# Side-chain changes in a minibinder against bacterial elongation factor Ts

The binder covers a surface of bacterial elongation factor Ts built from several helices and loops, where basic and acidic side chains lie alongside exposed nonpolar ones. The binder is a 92-residue helical protein that faces this surface with its second and third helices. All structures and effects described here are predicted, and none rests on a binding measurement.

Target sequence: MEISVEQIKALREETGVSIGKCKEALTEASGDMEKARELLRDISAKAAAKKADRELGAGVVASYIHSNNTIGVLIKLACETDYVAKNDDFMTLANDIAMHIAAMGTESIEELLEQPFVKNPDVTIMKLIEEATLKIGERIEVAEFVRYTV

Starting binder sequence: QLFNEAEALRKLRGANVEDKVIWFEGLLDEINDMDSKDPEFRALMQELRVAGAKALKKLRSGKASAAETRQIEEAGVKIMRDFYRMKARRAQ

Co-folded model of the target and the binder:
Amino acid sequence: MEISVEQIKALREETGVSIGKCKEALTEASGDMEKARELLRDISAKAAAKKADRELGAGVVASYIHSNNTIGVLIKLACETDYVAKNDDFMTLANDIAMHIAAMGTESIEELLEQPFVKNPDVTIMKLIEEATLKIGERIEVAEFVRYTV
Amino acid sequence: QLFNEAEALRKLRGANVEDKVIWFEGLLDEINDMDSKDPEFRALMQELRVAGAKALKKLRSGKASAAETRQIEEAGVKIMRDFYRMKARRAQ
């Protein structure tokens, strides 16, 4: 049961996770791509748990307007440093979560984290954040959001 | 446990751009996997991670000049040295 370079590269391109982490996941999965994806999600959860008490010194505000300007969301997504706050993947995450809140009518952070992501229901918002944490290496948290409707 | 900066720099300079990227990814993996409740340790790890991520971003852009690449290589070796010094102190 040999793991090919092509599998490792494919998993890396799909997930954005380092070659080393992708090889580790594929090795444990004995070359099974779907099992390797599941293992990376477990690795993401562990990485996020290790960082849970780190100080959140930076972040962004993102907004989303929906449905002919009848729904609007502002979100504060927190991270540790200004370098990550300027990172394109971090900004994309903030925008995606804002759009999700607008679409789903989310009323609290607790509810938000449990919801299947509207663009990919195979993962919850919590899992989405955990995957970003593995890729970026900093603690990431939704600090607050507001949702308005007319 | 003994880190040889000159050997590390020679290996990194001899690598193509893709292998330099992989080298930095591995270094960042080790830094990101390290945890401690000591605030000074965390502050140093954060500084090393930011410096490494900055270097990695420039390498991945494909637009680093030869002079910038040399600076990135030297920075990478310094990051690795500082990381292993701190790791050794925490193991004691």

On helix 2 of the starting binder, Ile22, Glu25, Asp29 and Asp33 meet the target around Arg12, Ser18, Ile19 and Lys21, while Asn32 reaches target Lys51 and Gly137. On helix 3, Arg42, Gln46 and Arg49 face a charged region comprising target Asp53, Arg54, Glu80 and Glu138. Farther along, binder Val50 and Lys54 lie against target Tyr83, and binder Arg60 approaches target Arg12. Each round makes one change to the parent, meaning the best design so far, and is judged against it.

Round 1. M34W is predicted to be unfavorable for binding. Binder Met34, in the loop between helices 2 and 3, only grazes target Arg54. With tryptophan there, the binder cannot be placed reliably on the target. The loop may tolerate a bulky ring poorly, but so marginal a contact does not explain the loss. Met34 stays.

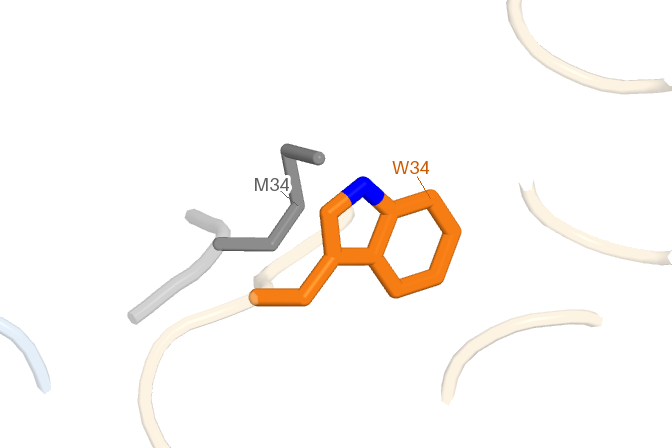
M34W, with no target residue near enough to draw; close-ups show the old side chain in gray, the new one in orange and any target residues in blue. The close-ups each come from a single predicted structure, whose polar contacts are dashed; the description keeps to bonds found in a majority of the models.

Round 2. Carrying D35S, the modelled complex appears less stable than that of the parent. Asp35, in the same binder loop, makes glancing contact with target Lys50, and the serine variant has no well-defined binding arrangement. Removing a negative charge beside a basic part of the target may be the cost. The change is dropped.

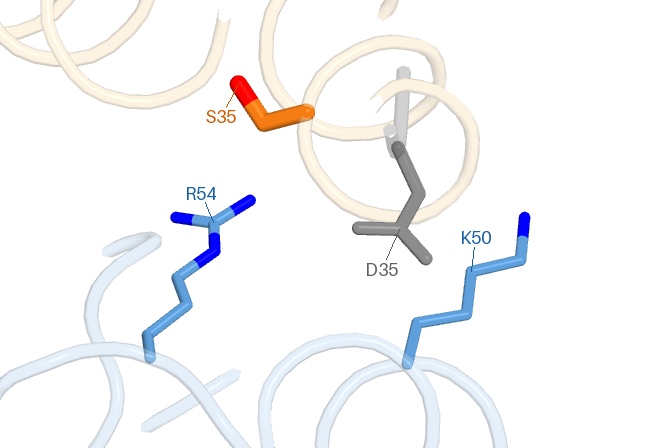
D35S laid onto the parent's pose, with target Lys50 and Arg54.

Round 3. Relative to the parent, N32M is expected to bind worse. Binder Asn32, near the end of helix 2, makes a backbone hydrogen bond to target Lys51 and rests against target Gly137. The variant's placement is uncertain. Methionine offers the same backbone groups, so its longer, nonpolar side chain is the likelier problem. Asn32 is kept.

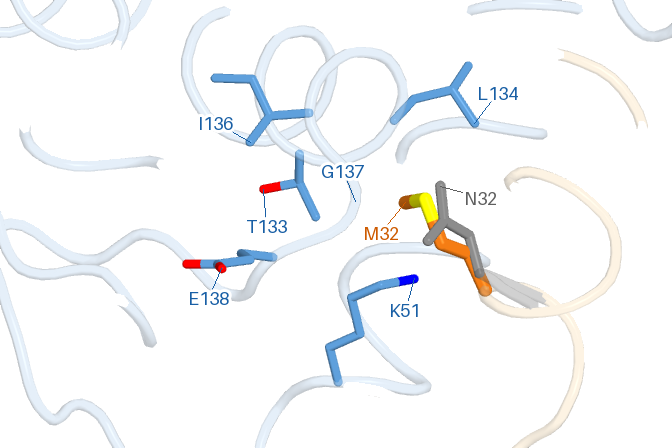
N32M superimposed on the parent's pose, with target residues including Lys51, Ile136, Gly137 and Glu138.

Round 4. The K57I variant looks, in the prediction, like a worse binder than the parent. Lys57 on binder helix 3 just brushes target Tyr83, and no dependable contacts can be assigned to the isoleucine. A nearby aromatic ring is apparently not enough to make a branched hydrophobic residue useful here. Lys57 remains.

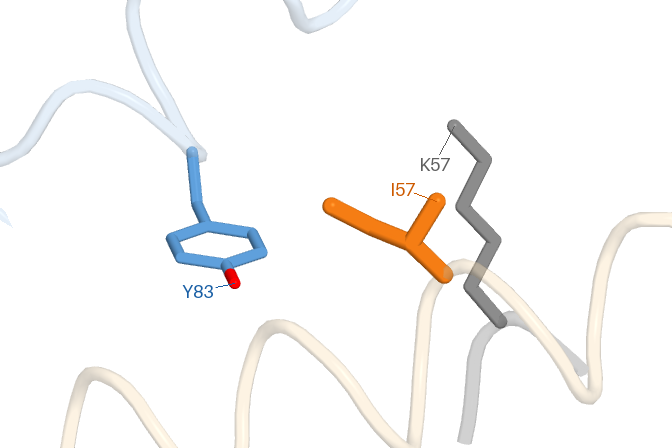
K57I beside target Tyr83.

Round 5. K54W is computed to be unfavorable for binding. Binder Lys54, one helical turn from Lys57, lies against target Tyr83. Tryptophan could in principle stack on that ring, but the variant yields no trustworthy complex. A slender, flexible lysine may fit where a rigid indole does not, and the parent stands.

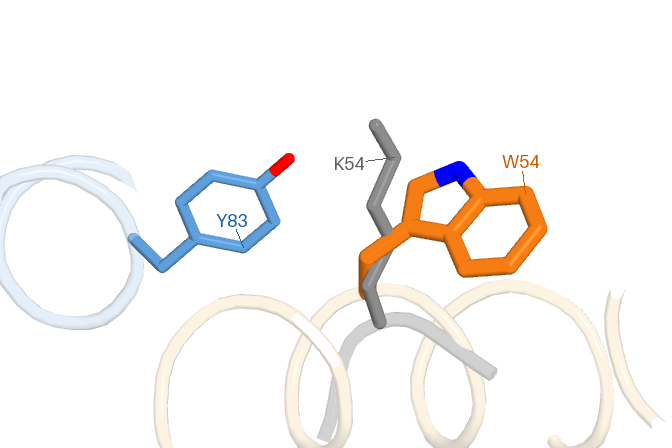
K54W beside target Tyr83.

Round 6. With Q46R, the predicted complex appears more stable than the parent's. Gln46 on binder helix 3 hydrogen-bonds to target Glu80 and contacts target Thr81. Arginine keeps the threonine contact and replaces the hydrogen bond with a salt bridge, suggesting that positive charge suits this acidic spot. The gain comes even though binder Asp35 now sits near the like-charged target Asp53. Q46R is carried forward.

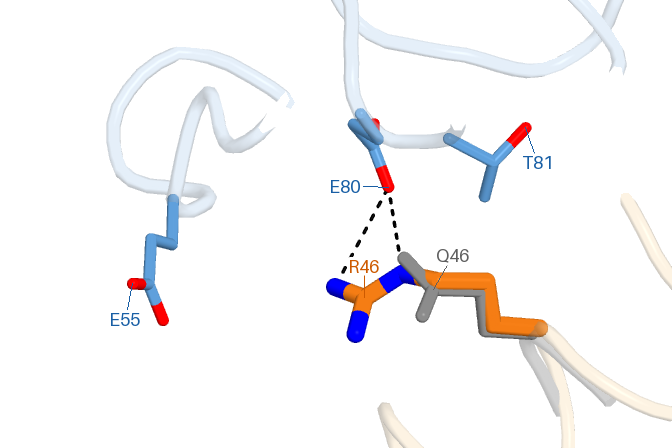
Q46R with target Glu55, Glu80 and Thr81.

Round 7. Relative to the new parent, R46L is predicted to bind far worse. Binder Arg46 pairs with target Glu80 and leans on Thr81, whereas the leucine variant cannot be positioned with confidence. Leucine offers the carboxylate neither a charge nor a hydrogen bond, which plausibly accounts for the loss. Arg46 stays.

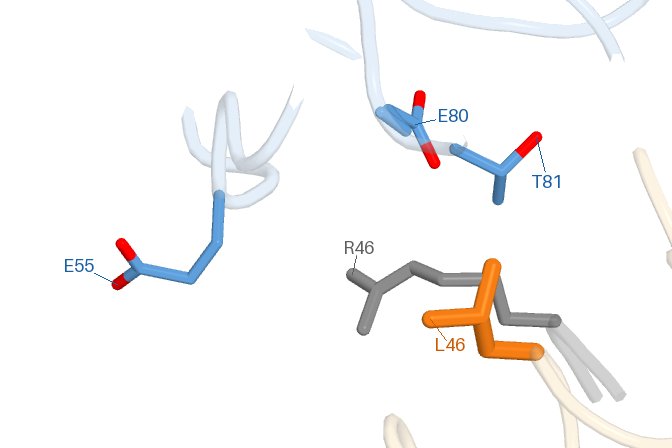
R46L with target Glu55, Glu80 and Thr81.

Round 8. The modelled E25L variant looks like a much worse binder than the parent. Glu25 on binder helix 2 forms a salt bridge with target Arg12, touches target Ser18 and accepts a hydrogen bond from the backbone of target Ile19. The variant lacks a reliable binding mode, probably because leucine can supply none of these polar interactions. Glu25 is retained.

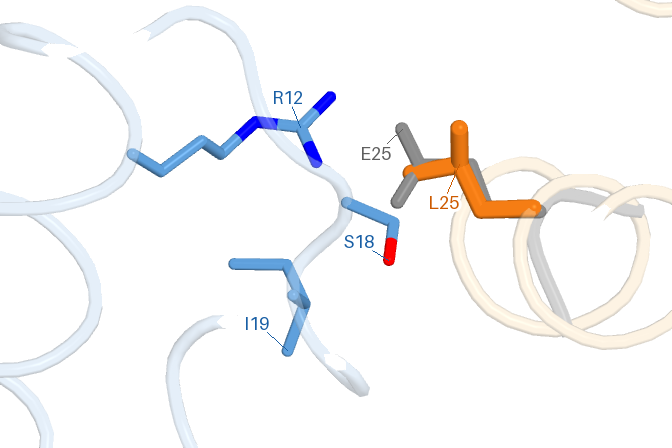
E25L laid onto the parent's pose, with target Arg12, Ser18 and Ile19.

Round 9. R49D is predicted to be strongly unfavorable for binding. Arg49 on binder helix 3 forms salt bridges with target Glu80 and Glu138 and lies against target Gly137 and Glu138, although target Arg54 is also close. With aspartate, the interface is no longer well defined. Reversing the charge presumably turns attraction to the glutamates into repulsion, outweighing any relief near Arg54. Arg49 is kept.

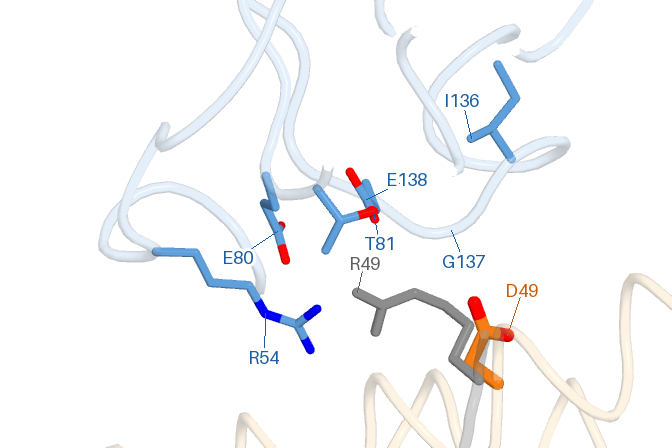
R49D among target residues including Arg54, Glu80, Gly137 and Glu138.

Round 10. Carrying R60K, the computed complex appears about as stable as the parent's. Arg60 on binder helix 3 sits near the positive charge of target Arg12, and lysine does likewise. The electrostatic situation is little altered, and the parent is retained.

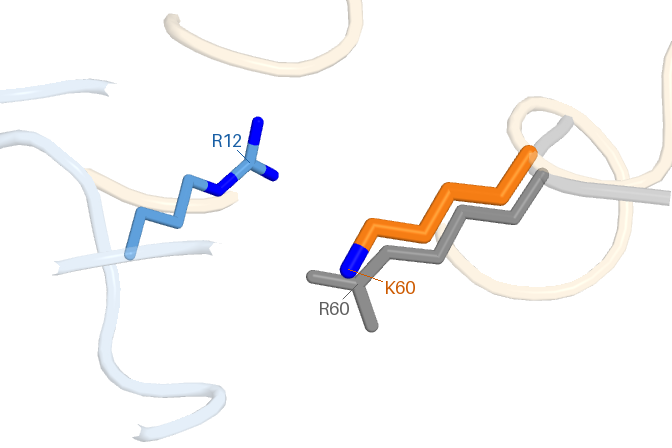
R60K near target Arg12.

Round 11. Compared with the parent, R46K is expected to bind about the same. Binder Lys46 keeps the contact with target Thr81 but lacks arginine's salt bridge to target Glu80. Taken with the glutamine and leucine results, this suggests that positive charge near the acidic patch matters more than a particular ion pair. Arg46 remains.

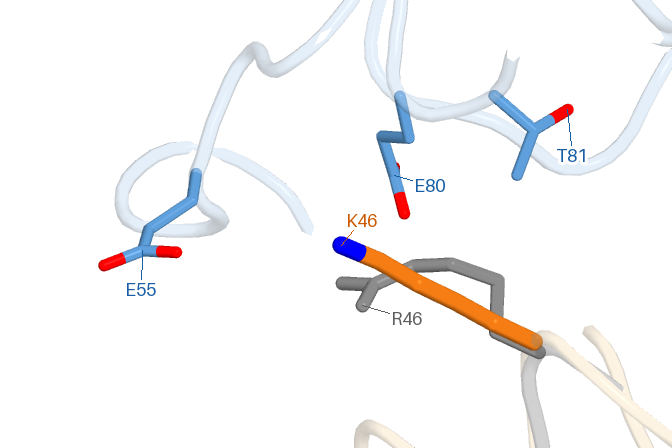
R46K with target Glu55, Glu80 and Thr81.

Round 12. In the prediction, the R42K variant looks like a worse binder than the parent. Arg42, early in binder helix 3, forms a salt bridge with target Asp53 and lies along target Arg54 despite their like charges. The lysine variant has no dependable placement. Charge alone is evidently insufficient, and lysine may keep the repulsion while packing less well. The change is dropped.

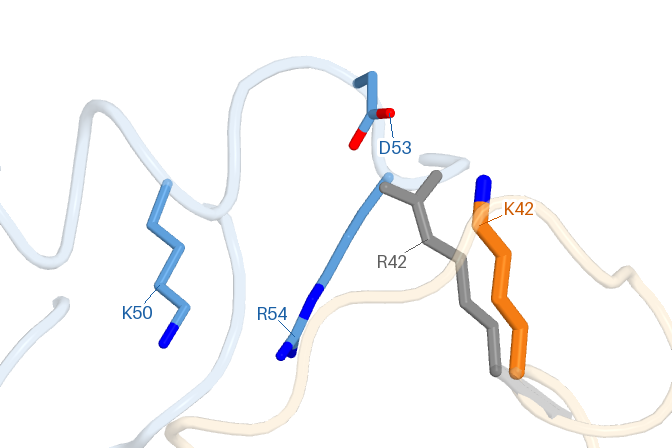
R42K with target Lys50, Asp53 and Arg54.

Round 13. D35S, now made in the Q46R parent, is again predicted to be unfavorable for binding. Here binder Asp35 forms a salt bridge with target Arg54 while lying near target Asp53. Serine instead hydrogen-bonds to the backbone of target Lys50. Binder Asn32 and Met34 gain backbone hydrogen bonds to target Arg54, and binder Asp33 loses its own to target Lys50. Binder Arg42 leaves target Arg54 and bonds to the backbone of Asp53. The new bonds seem not to repay the lost charge and contacts, and Asp35 stays.

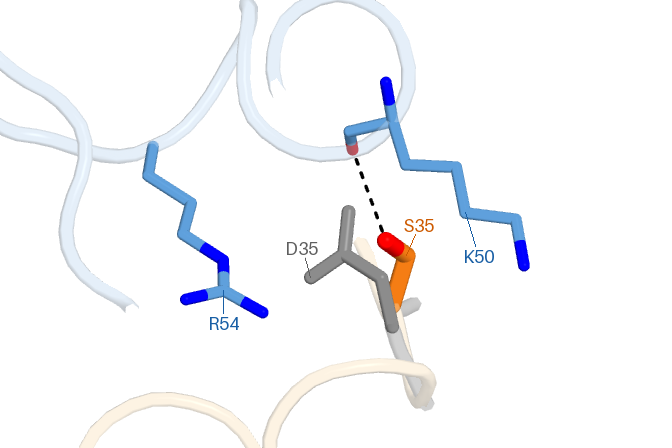
D35S with target Lys50 and Arg54.

Round 14. With R42M, the modelled complex appears more stable than the parent's. Binder Met42 gives up the salt bridge to target Asp53 but still rests on target Arg54, now without charge repulsion. Binder Asn32 and Met34 gain backbone hydrogen bonds to that arginine. Binder Asp35 settles against target Lys50 and away from Asp53, while binder Asp33 loses its salt bridge to target Lys21. Because the same backbone bonds arise with D35S, uncharged packing against Arg54 is the likelier source of the gain. R42M is carried forward.

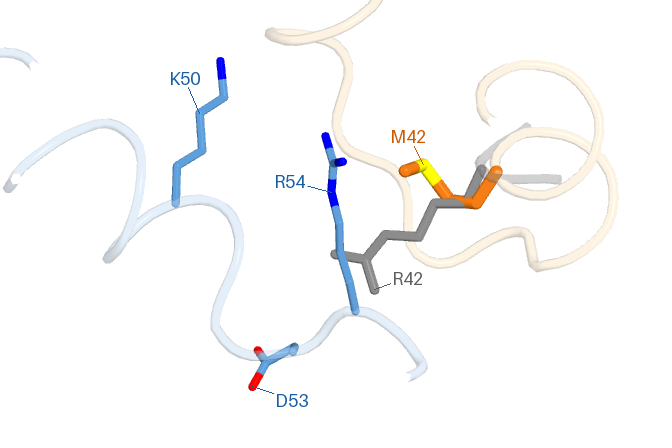
R42M with target Lys50, Asp53 and Arg54.

Round 15. Relative to the Q46R/R42M parent, R60D is predicted to bind about the same. The change removes the like-charge approach of binder Arg60 to target Arg12, but the short aspartate scarcely reaches that residue. Binder Asp35 also loses its packing against target Lys50. Together with R60K, this implies that charge at position 60 matters little. The parent stands.

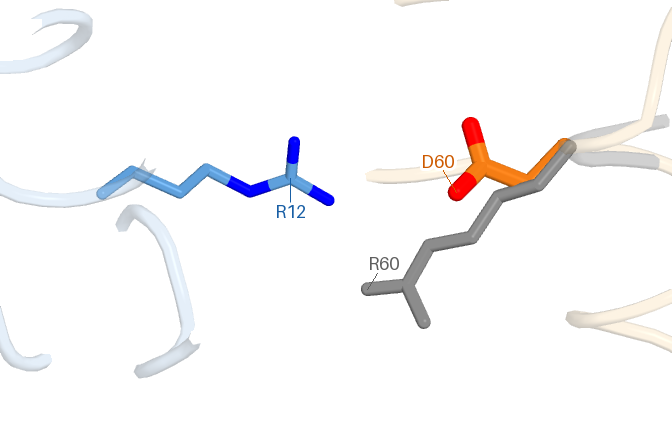
R60D near target Arg12.

Round 16. As computed, the R13A variant looks like neither a better nor a worse binder than the parent. Position 13 lies on binder helix 1, where neither arginine nor alanine makes persistent contact with the target. The change is not adopted.

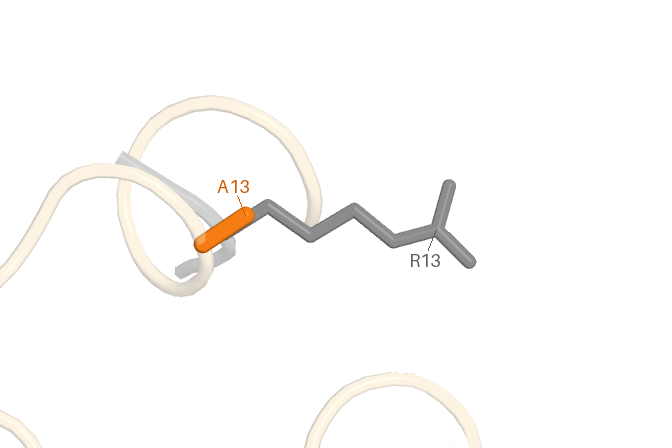
R13A, with no target residue close enough to draw.

Round 17. A53W is predicted to be strongly unfavorable for binding. In the parent, Ala53 on binder helix 3 touches target Tyr83. Tryptophan keeps that contact, reaches target Ile136 and hydrogen-bonds to its backbone. These added contacts do not explain the loss, though the large, rigid ring may crowd the interface. The parent is unchanged.

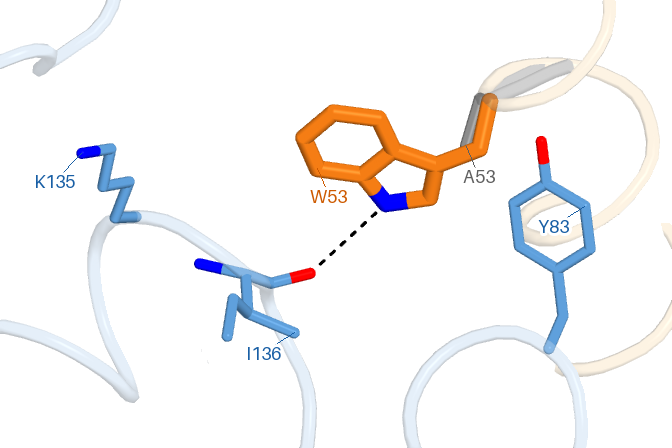
A53W with target Tyr83, Lys135 and Ile136.

Round 18. Carrying A53M, the predicted complex appears more stable than the parent's. Where binder Ala53 meets only target Tyr83, methionine extends to target Val84 as well. Its flexible, unbranched chain probably follows this nonpolar surface, filling space that alanine leaves open without the bulk of tryptophan. A53M is adopted.

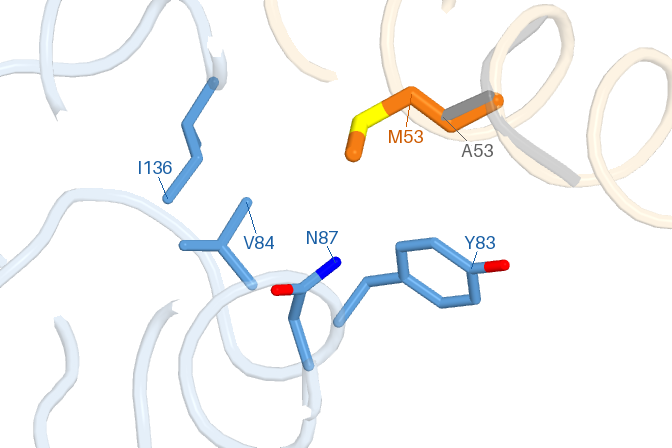
A53M with target Tyr83, Val84, Asn87 and Ile136.

The best design overall is R42M/Q46R/A53M. It is predicted to bind far better than the starting design, and its interface is modelled with confidence.

Final binder sequence: QLFNEAEALRKLRGANVEDKVIWFEGLLDEINDMDSKDPEFMALMRELRVAGMKALKKLRSGKASAAETRQIEEAGVKIMRDFYRMKARRAQ

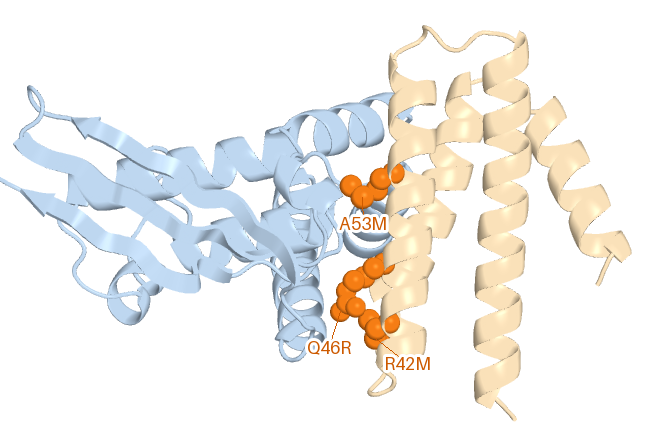
The whole final complex, with the target in pale blue, the binder in pale orange and the R42M/Q46R/A53M side chains as orange spheres.

Against this target, the predictions favor a binder anchored by complementary charges. Binder Glu25 serves target Arg12 and the Ile19 backbone, binder Arg49 engages target Glu80 and Glu138, and binder position 46 takes arginine or lysine near Glu80. Flexible nonpolar packing adds to this, with methionine at binder position 42 against target Arg54 and at position 53 against target Tyr83 and Val84. The predictions also favor keeping binder Asn32, Met34, Asp35, Lys54 and Lys57 over the replacements tried, whereas positions 13 and 60 appear tolerant. They argue most strongly against leucine at binder positions 25 or 46, aspartate at 49 and tryptophan at 53, and they also disfavor lysine at 42 and tryptophan at 34 or 54.